The target is a PRD domain-containing protein from Anaerostipes hadrus.

Target sequence: MNQITELINTVLQIVRIHFKIDLNEESISYERFLTHLKFFAARVFDHMEYKDTMQEIYKVMVEQNENAFSGVKKIAEYIKKQYNYKLTIDEQLYLLIHIKRILDEQTK

Starting nanobody, numbered sequentially along the chain: EVKLVESGGGLVQPGGSLRLSCAASGSIYILPYIGWYRQTPGKQRDLVADIERPGDTWYGDSVKGRFTISRDNTKNTVYLQMNSLKPEDTAVYYCYGETYNGQEYWGQGTQVTVSS

A model of the two together, with the target as the first chain:
Amino acid sequence: MNQITELINTVLQIVRIHFKIDLNEESISYERFLTHLKFFAARVFDHMEYKDTMQEIYKVMVEQNENAFSGVKKIAEYIKKQYNYKLTIDEQLYLLIHIKRILDEQTK
Amino acid sequence: EVKLVESGGGLVQPGGSLRLSCAASGSIYILPYIGWYRQTPGKQRDLVADIERPGDTWYGDSVKGRFTISRDNTKNTVYLQMNSLKPEDTAVYYCYGETYNGQEYWGQGTQVTVSS
Repeated sequence: MNQITELINTVLQIVRIHFKIDLNEESISYERFLTHLKFFAARVFDHMEYKDTMQEIYKVMVEQNENAFSGVKKIAEYIKKQYNYKLTIDEQLYLLIHIKRILDEQTK
Repeated sequence: EVKLVESGGGLVQPGGSLRLSCAASGSIYILPYIGWYRQTPGKQRDLVADIERPGDTWYGDSVKGRFTISRDNTKNTVYLQMNSLKPEDTAVYYCYGETYNGQEYWGQGTQVTVSS
């Protein structure tokens, strides 16, 4: 319970600090991200993994979203160091999708 | 190109159940999110629930515990099981999907009416 909350809060802080943004906690994008992080944390602590099924989409999304992906890499580094859990390509892709939507909303 | 077609709406009494279906044509793999919005007259569309391709779900607070979203990969279809329906759930329900770049696709809408 505390470990899940710690993981989620740390990931949110990585996003805030890395991108120098305030998160709009009333937005749908924030709520979707928070909910995804709850499932993600459960997978980390239950030692469950997404299968790597989306490699071609991942390559395209990373190439098109290098700034957002830099945040995903920071999260991946934290999760590996703190929990010894290596993000699969599909996990990275979904973090990228969420972060991209949050960043896109900042410019609007 | 993706096309979304809803079905399963109708008239039901309070406390009843309905199951909405959204059949997707085209490549469902370009839709990381697919789900449901609803709209009452004079109000904005509200996100009801969505499901990510790997299976993670999101629900609005007003429907948590009553609605269940699910995905059937063999039928290329997403379902919304609506239980314990209330008059407040009366709305047009739209199937909705987003691409990886945030492009939106919408179905035509299906009416759900919860009334005595």

All structures and binding outcomes here are predictions from computed interfaces, not measurements.

## Step 1

Q: The binder's Pro32 (CDR1) lies against target Tyr94 and Ile97, with a backbone hydrogen bond to Tyr94. Its Pro54 (CDR2) touches target Tyr50 and Tyr94. What does P32V + P54E do?

A: The design ranks far lower, and no reliable binding pose emerges. A branched valine or a charge may fit poorly beside target Tyr94, but their effects cannot be separated. The starting design remains the reference.

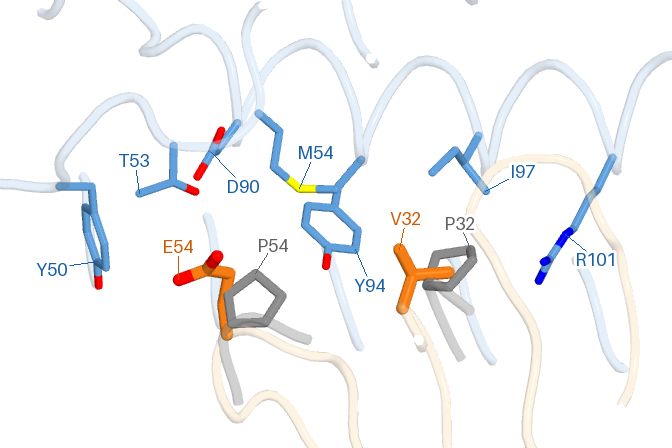
P32V + P54E near target Tyr50, Tyr94 and Ile97, with old side chains gray, new ones orange and target residues blue. The close-ups each come from a single predicted structure, whose polar contacts are dashed; some don't hold up in repeat predictions, and the text doesn't count them.

## Step 2

Q: Binder Tyr33 (CDR1) hydrogen-bonds to target His98 and touches Arg101. Binder Tyr100 (CDR3) sits among target Ile57, Met61, Leu93 and Ile97. How does Y33F + Y100F fare?

A: Predicted affinity is higher, and this becomes the reference. Phe33 gives up the hydrogen bond but adds target Ile97, while Phe100 adds target Met54. Rings without hydroxyls probably suit this greasy surface, though either substitution could account for the gain.

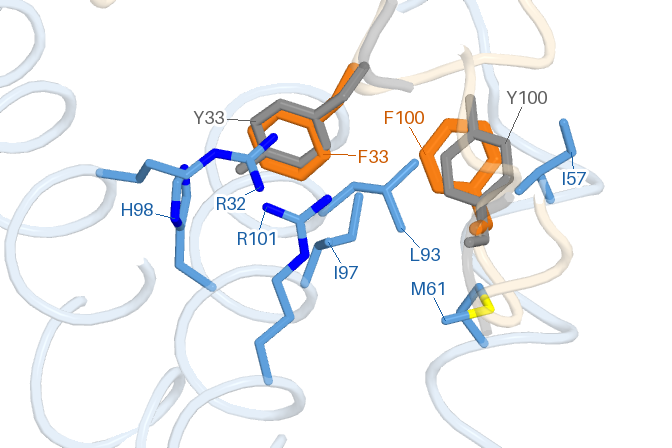
Y33F + Y100F with target Ile57, Met61, Leu93, Ile97 and His98.

## Step 3

Q: Binder Asp56 (CDR2) hydrogen-bonds to target His36 and Tyr50, touches Phe39 and forms a salt bridge with Arg43. Binder Thr99 (CDR3) makes no lasting contact. What follows from D56Y + T99D?

A: The variant ranks worse and is dropped. Tyr56 rests against target His36, Phe39 and Arg43 without the polar bonds, and Asp99 finds no partner. In this setting, the new packing may not repay the lost bonds.

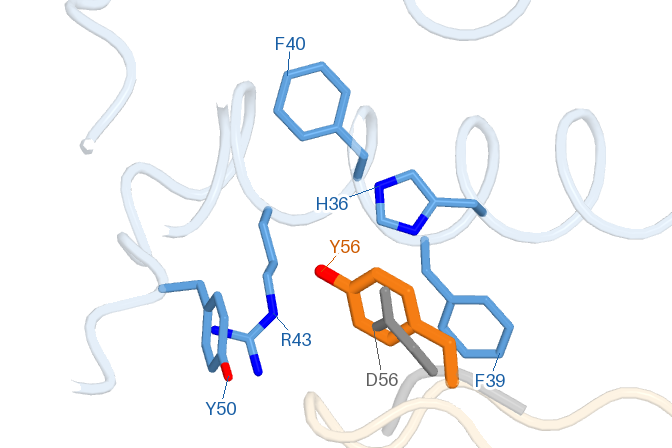
D56Y beside target His36, Phe39, Arg43 and Tyr50.

## Step 4

Q: Binder Pro54 now only grazes target Tyr50, while binder Phe100 fills the patch of target Met54, Ile57, Met61, Leu93 and Ile97. What is the effect of P54L + F100D?

A: The modelled interaction gets much weaker, with no dependable pose, so the reference stands. Asp100 is the likelier cause, since burying a carboxylate among hydrophobic side chains is costly.

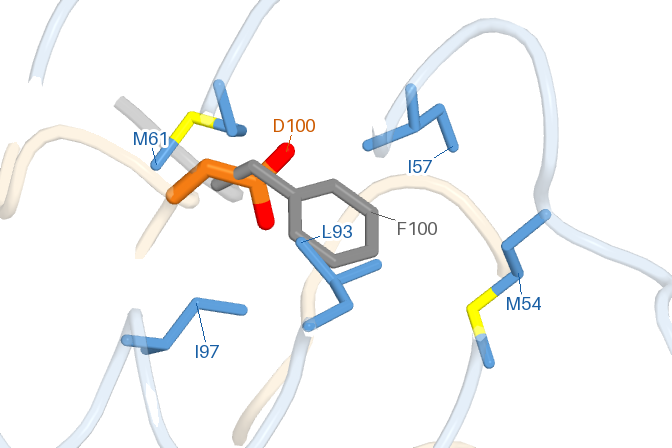
F100D among target Met54, Ile57, Met61, Leu93 and Ile97.

## Step 5

Q: Binder Phe33 touches target Ile97, His98 and Arg101, and binder Asp50 (CDR2) forms a salt bridge with target Arg32. Where does F33H + D50G land?

A: It ranks lower and is set aside. His33 no longer reaches target Arg101, and Gly50 has no steady contact. Binder Glu98 picks up a salt bridge to target Arg32, apparently too little to offset a more polar ring and the missing aspartate.

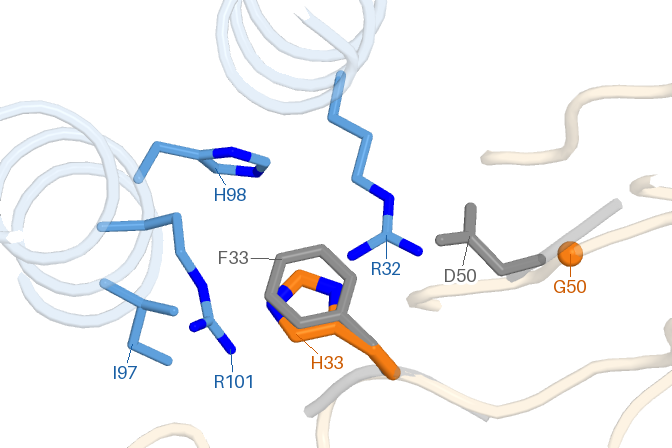
F33H + D50G with target Arg32, Ile97, His98 and Arg101.

## Step 6

Q: In CDR2, binder Arg53 brushes target Tyr94, and Gly55 has no regular partner. What happens with R53S + G55R?

A: This pair is predicted to diminish binding and is not kept. Ser53 makes a backbone hydrogen bond to target Tyr94, and Arg55 just reaches Phe39, while binder Leu47 and Trp58 lose touch with target Arg32. Replacing the flexible glycine may shift the loop.

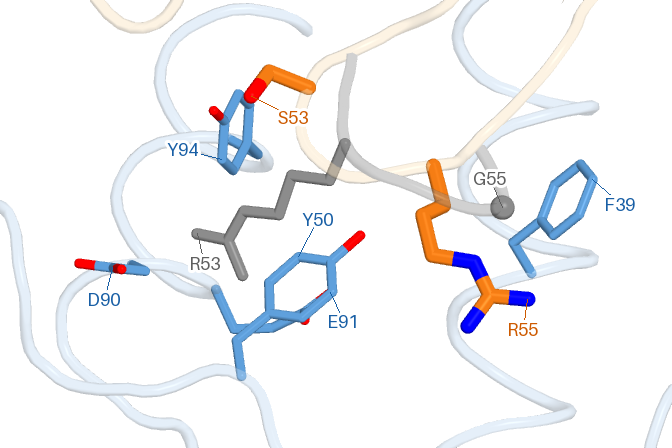
R53S + G55R near target Phe39, Tyr50 and Tyr94.

## Step 7

Q: Binder Glu52 (CDR2) hydrogen-bonds to target His36 and His98 and lies against Tyr94. Binder Glu98 (CDR3) pairs with target Arg101. How does E52Y + E98W compare?

A: It ranks much worse, and the model cannot place it with confidence. Bulky rings plausibly crowd sites suited to slimmer polar groups, particularly between the target's histidines. The reference is unchanged.

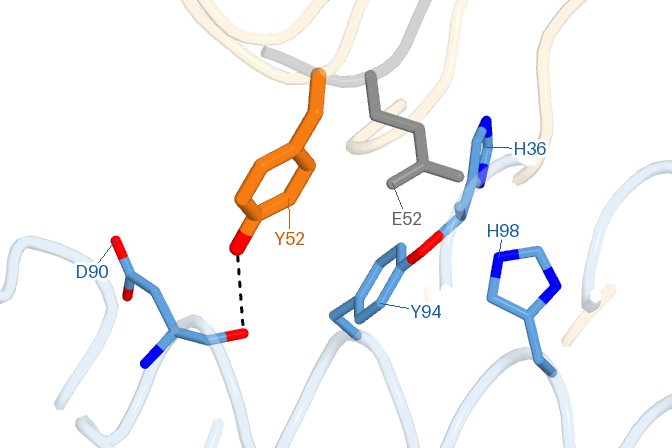
E52Y beside target His36, Tyr94 and His98.

## Step 8

Q: Binder Trp58 (CDR2) covers target Ile28, Arg32 and Thr35. Binder Pro54 lightly touches target Tyr50, and binder Asn101 (CDR3) skims target Met61, Gln64 and Lys100. What does P54L + W58D + N101R give?

A: Predicted affinity is far lower, no convincing pose appears, and the variant is discarded. Losing the broad tryptophan surface is a likely cost, and the new arginine might repel target Lys100, but neither is tested alone.

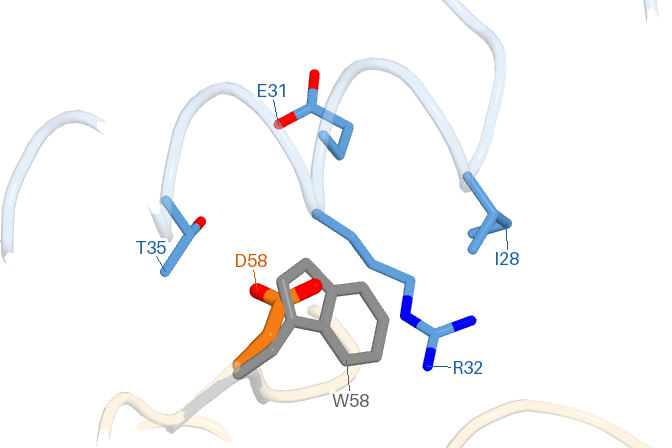
W58D, with the variant laid onto the reference pose, near target Ile28, Glu31, Arg32 and Thr35.

## Step 9

Q: Binder Arg53 is in slight contact with target Tyr94, binder Thr57 with target Thr35 and Phe39, and binder Gly55 with nothing consistently. What comes of R53A + G55A + T57N?

A: The design ranks far lower, leaving the reference in place. Ala53 makes a backbone hydrogen bond to target Tyr94, Ala55 stays free, and Asn57 resembles the threonine in its contacts. These small shifts do not explain the drop. As in step 6, altered CDR2 shape is a possibility.

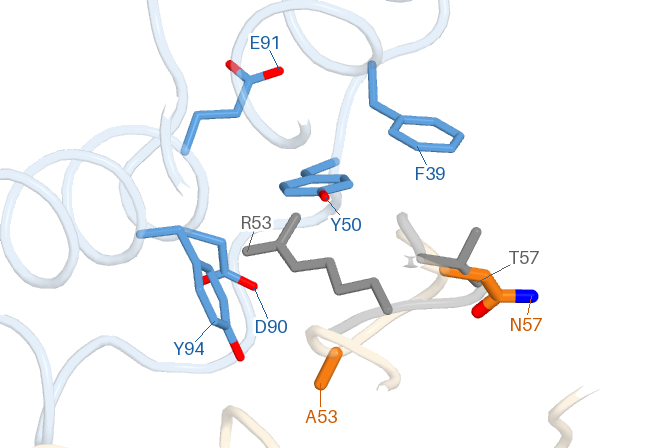
R53A + T57N near target Phe39, Tyr50 and Tyr94.

## Step 10

Q: In CDR3, binder Glu98 has a salt bridge with target Arg101, and binder Gly102 makes no stable contact. What is the result of E98Q + G102L?

A: The modelled interaction gets stronger, making this the new reference. Gln98 holds target Arg101 through a hydrogen bond, and Leu102 settles against target Lys100 and Arg101. The leucine probably gains by covering their long aliphatic stems, though the two substitutions are not separated.

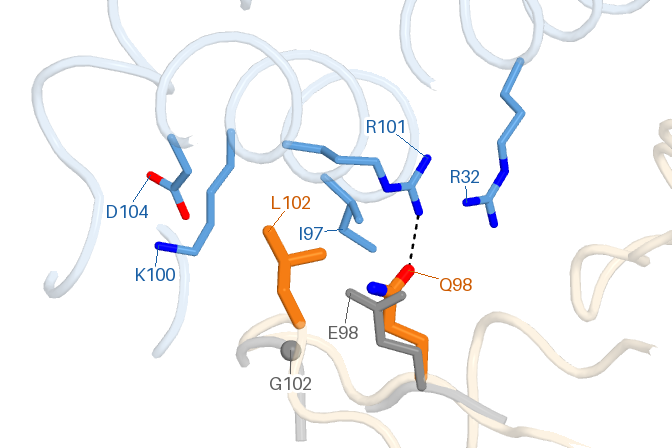
E98Q + G102L beside target Lys100, Arg101 and Asp104.

## Step 11

Q: Binder Pro54 now rests on target Tyr50 and Tyr94, and binder Asp56 engages target His36, Phe39, Arg43 and Tyr50. How does P54L + D56Y rank?

A: Far worse, so neither is adopted here. Leu54 touches only target Tyr50. Tyr56 meets target His36, Phe39 and Phe40 and hydrogen-bonds to Arg43, but the salt bridge is gone. Binder Asp61 also comes near the like-charged target Glu31. The larger side chains may not seat well with the rest of this binder.

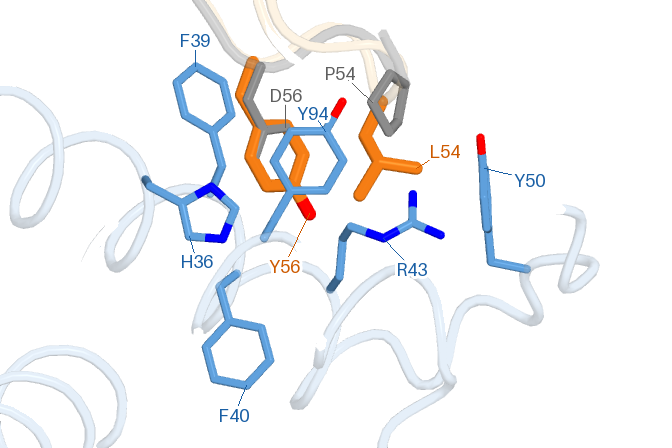
P54L + D56Y with target His36, Phe39, Phe40, Arg43, Tyr50 and Tyr94.

## Step 12

Q: Binder Glu52 bridges target His36 and His98, and binder Tyr96 (CDR3) hydrogen-bonds to target Arg32. What does E52V + Y96Q change?

A: Predicted affinity is much lower, and the reference stays. Val52 retains only target Tyr94, Gln96 loses its partner, and the backbone bonds from binder Pro32 and Arg53 to Tyr94 disappear. Together with step 7, this suggests that the glutamate's hydrogen bonds help position the binder.

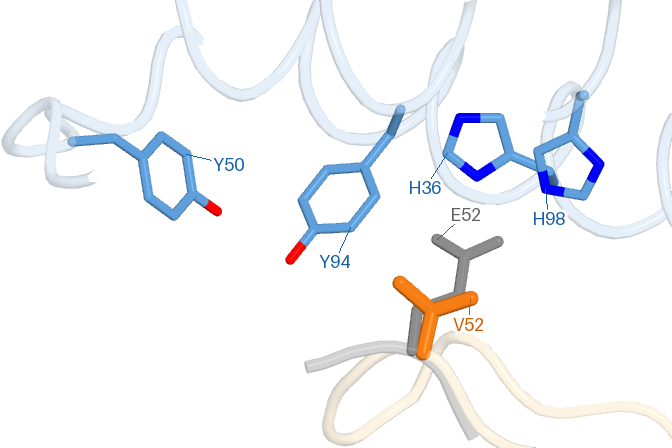
E52V among target His36, Tyr94 and His98.

## Step 13

Q: Binder Asp50 pairs with target Arg32, while binder Leu102 leans on target Lys100 and Arg101. What is predicted for D50G + L102F?

A: The pair is predicted to diminish binding sharply and is not retained. The salt bridge vanishes, although binder Tyr37 now hydrogen-bonds to target Arg32. Phe102 trades target Arg101 for Ile97. Both variants with D50G have lost ground, which points to a useful charge pair without isolating it.

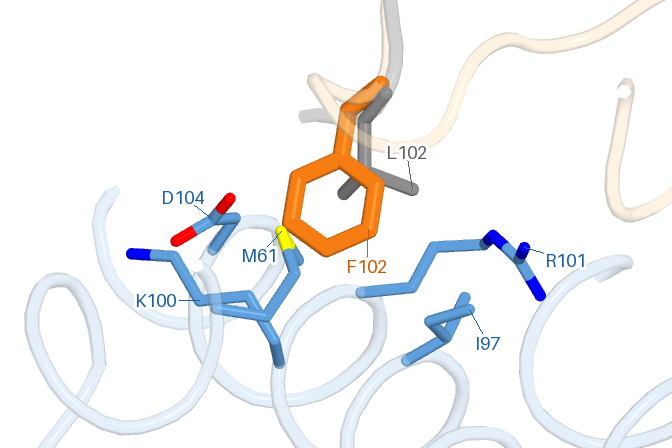
L102F near target Ile97, Lys100 and Arg101.

## Step 14

Q: Binder Pro32 and Phe33 both contact target Tyr94 and Ile97, with Phe33 also on His98. Binder Gln98 hydrogen-bonds to target Arg101. How does P32W + F33L + Q98W turn out?

A: It ranks far below the reference and is dropped, with no trustworthy pose. Tryptophan may be too large at binder position 32 or 98, and leucine lacks the flat face of Phe33. Any of these could contribute.

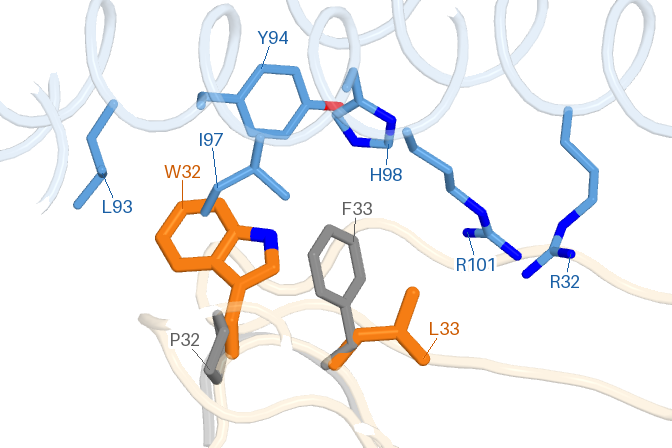
P32W + F33L near target Tyr94, Ile97, His98 and Arg101.

## Step 15

Q: Binder Asp56 bonds to target His36, Arg43 and Tyr50 and touches Phe39, while binder Thr57 grazes target Thr35 and Phe39. What does D56T + T57S do?

A: The modelled interaction gets weaker, so the reference holds. Thr56 keeps target Phe39 and Tyr50 but loses His36 and Arg43, and Ser57 changes little. Threonine seems to offer neither a charge nor enough surface to replace it.

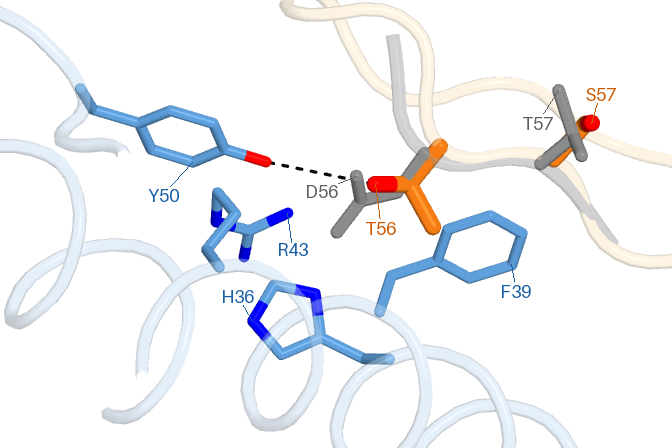
D56T + T57S beside target His36, Phe39, Arg43 and Tyr50.

## Step 16

Q: Binder Pro32 touches target Tyr94 and Ile97, binder Pro54 touches target Tyr50 and Tyr94, and binder Asp56 contacts target His36, Phe39, Arg43 and Tyr50. What is the outcome of P32A + P54L + D56Y?

A: The combination is predicted to boost binding and becomes the reference. Ala32 keeps the backbone hydrogen bond to target Tyr94, which Leu54 and binder Phe100 now touch too. Tyr56 lies against target His36, Phe39 and Phe40. Only P32A distinguishes this variant from step 11, so it accounts for the reversal in this background. The small alanine may let the binder settle so that both larger residues fit.

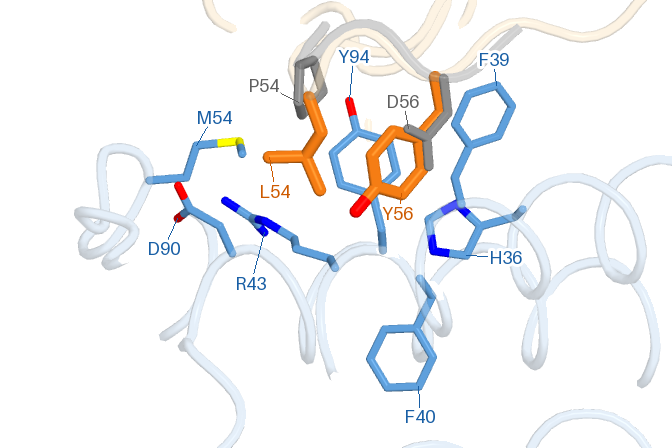
P54L + D56Y with target His36, Phe39, Phe40, Met54 and Tyr94.

## What the target wants

The step 16 design is the best overall and ranks far higher than the start. It carries P32A + Y33F + P54L + D56Y + E98Q + Y100F + G102L.

Final sequence: EVKLVESGGGLVQPGGSLRLSCAASGSIYILAFIGWYRQTPGKQRDLVADIERLGYTWYGDSVKGRFTISRDNTKNTVYLQMNSLKPEDTAVYYCYGQTFNLQEYWGQGTQVTVSS

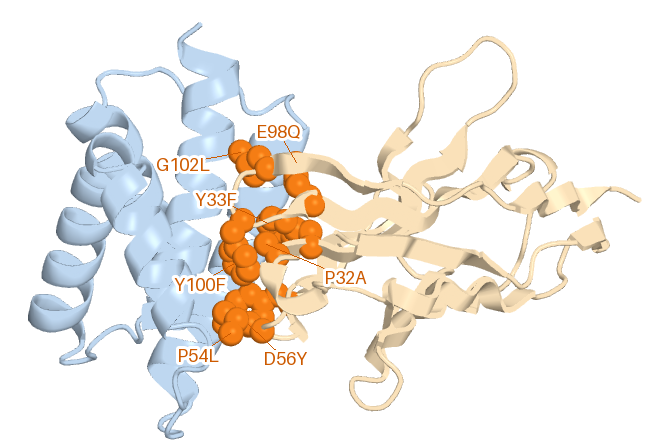
The final complex, with the target pale blue, the binder pale orange and side chains that differ from the start as orange spheres.

The predictions favor hydrophobic cover around target Tyr94 and Ile97. Binder Phe100 fills the patch formed with target Met54, Ile57, Met61 and Leu93, while binder Phe33 extends toward target His98 and Arg101. Binder Trp58 and Leu102 add packing around target Arg32 and Lys100, respectively.

They also favor polar anchors: binder Glu52 between target His36 and His98, binder Asp50 against target Arg32, and a hydrogen-bonding residue such as binder Gln98 at target Arg101. Leucine at binder position 54 and tyrosine at 56 are favored together with alanine at 32. With proline there, Asp56 is preferred.

Although these changes were only tried in combination, the predictions argue against charge at binder position 100, tryptophan at 32 or 98, removing the acids at 50 and 52 or the ring at 58, and replacing Arg53 and Gly55 together.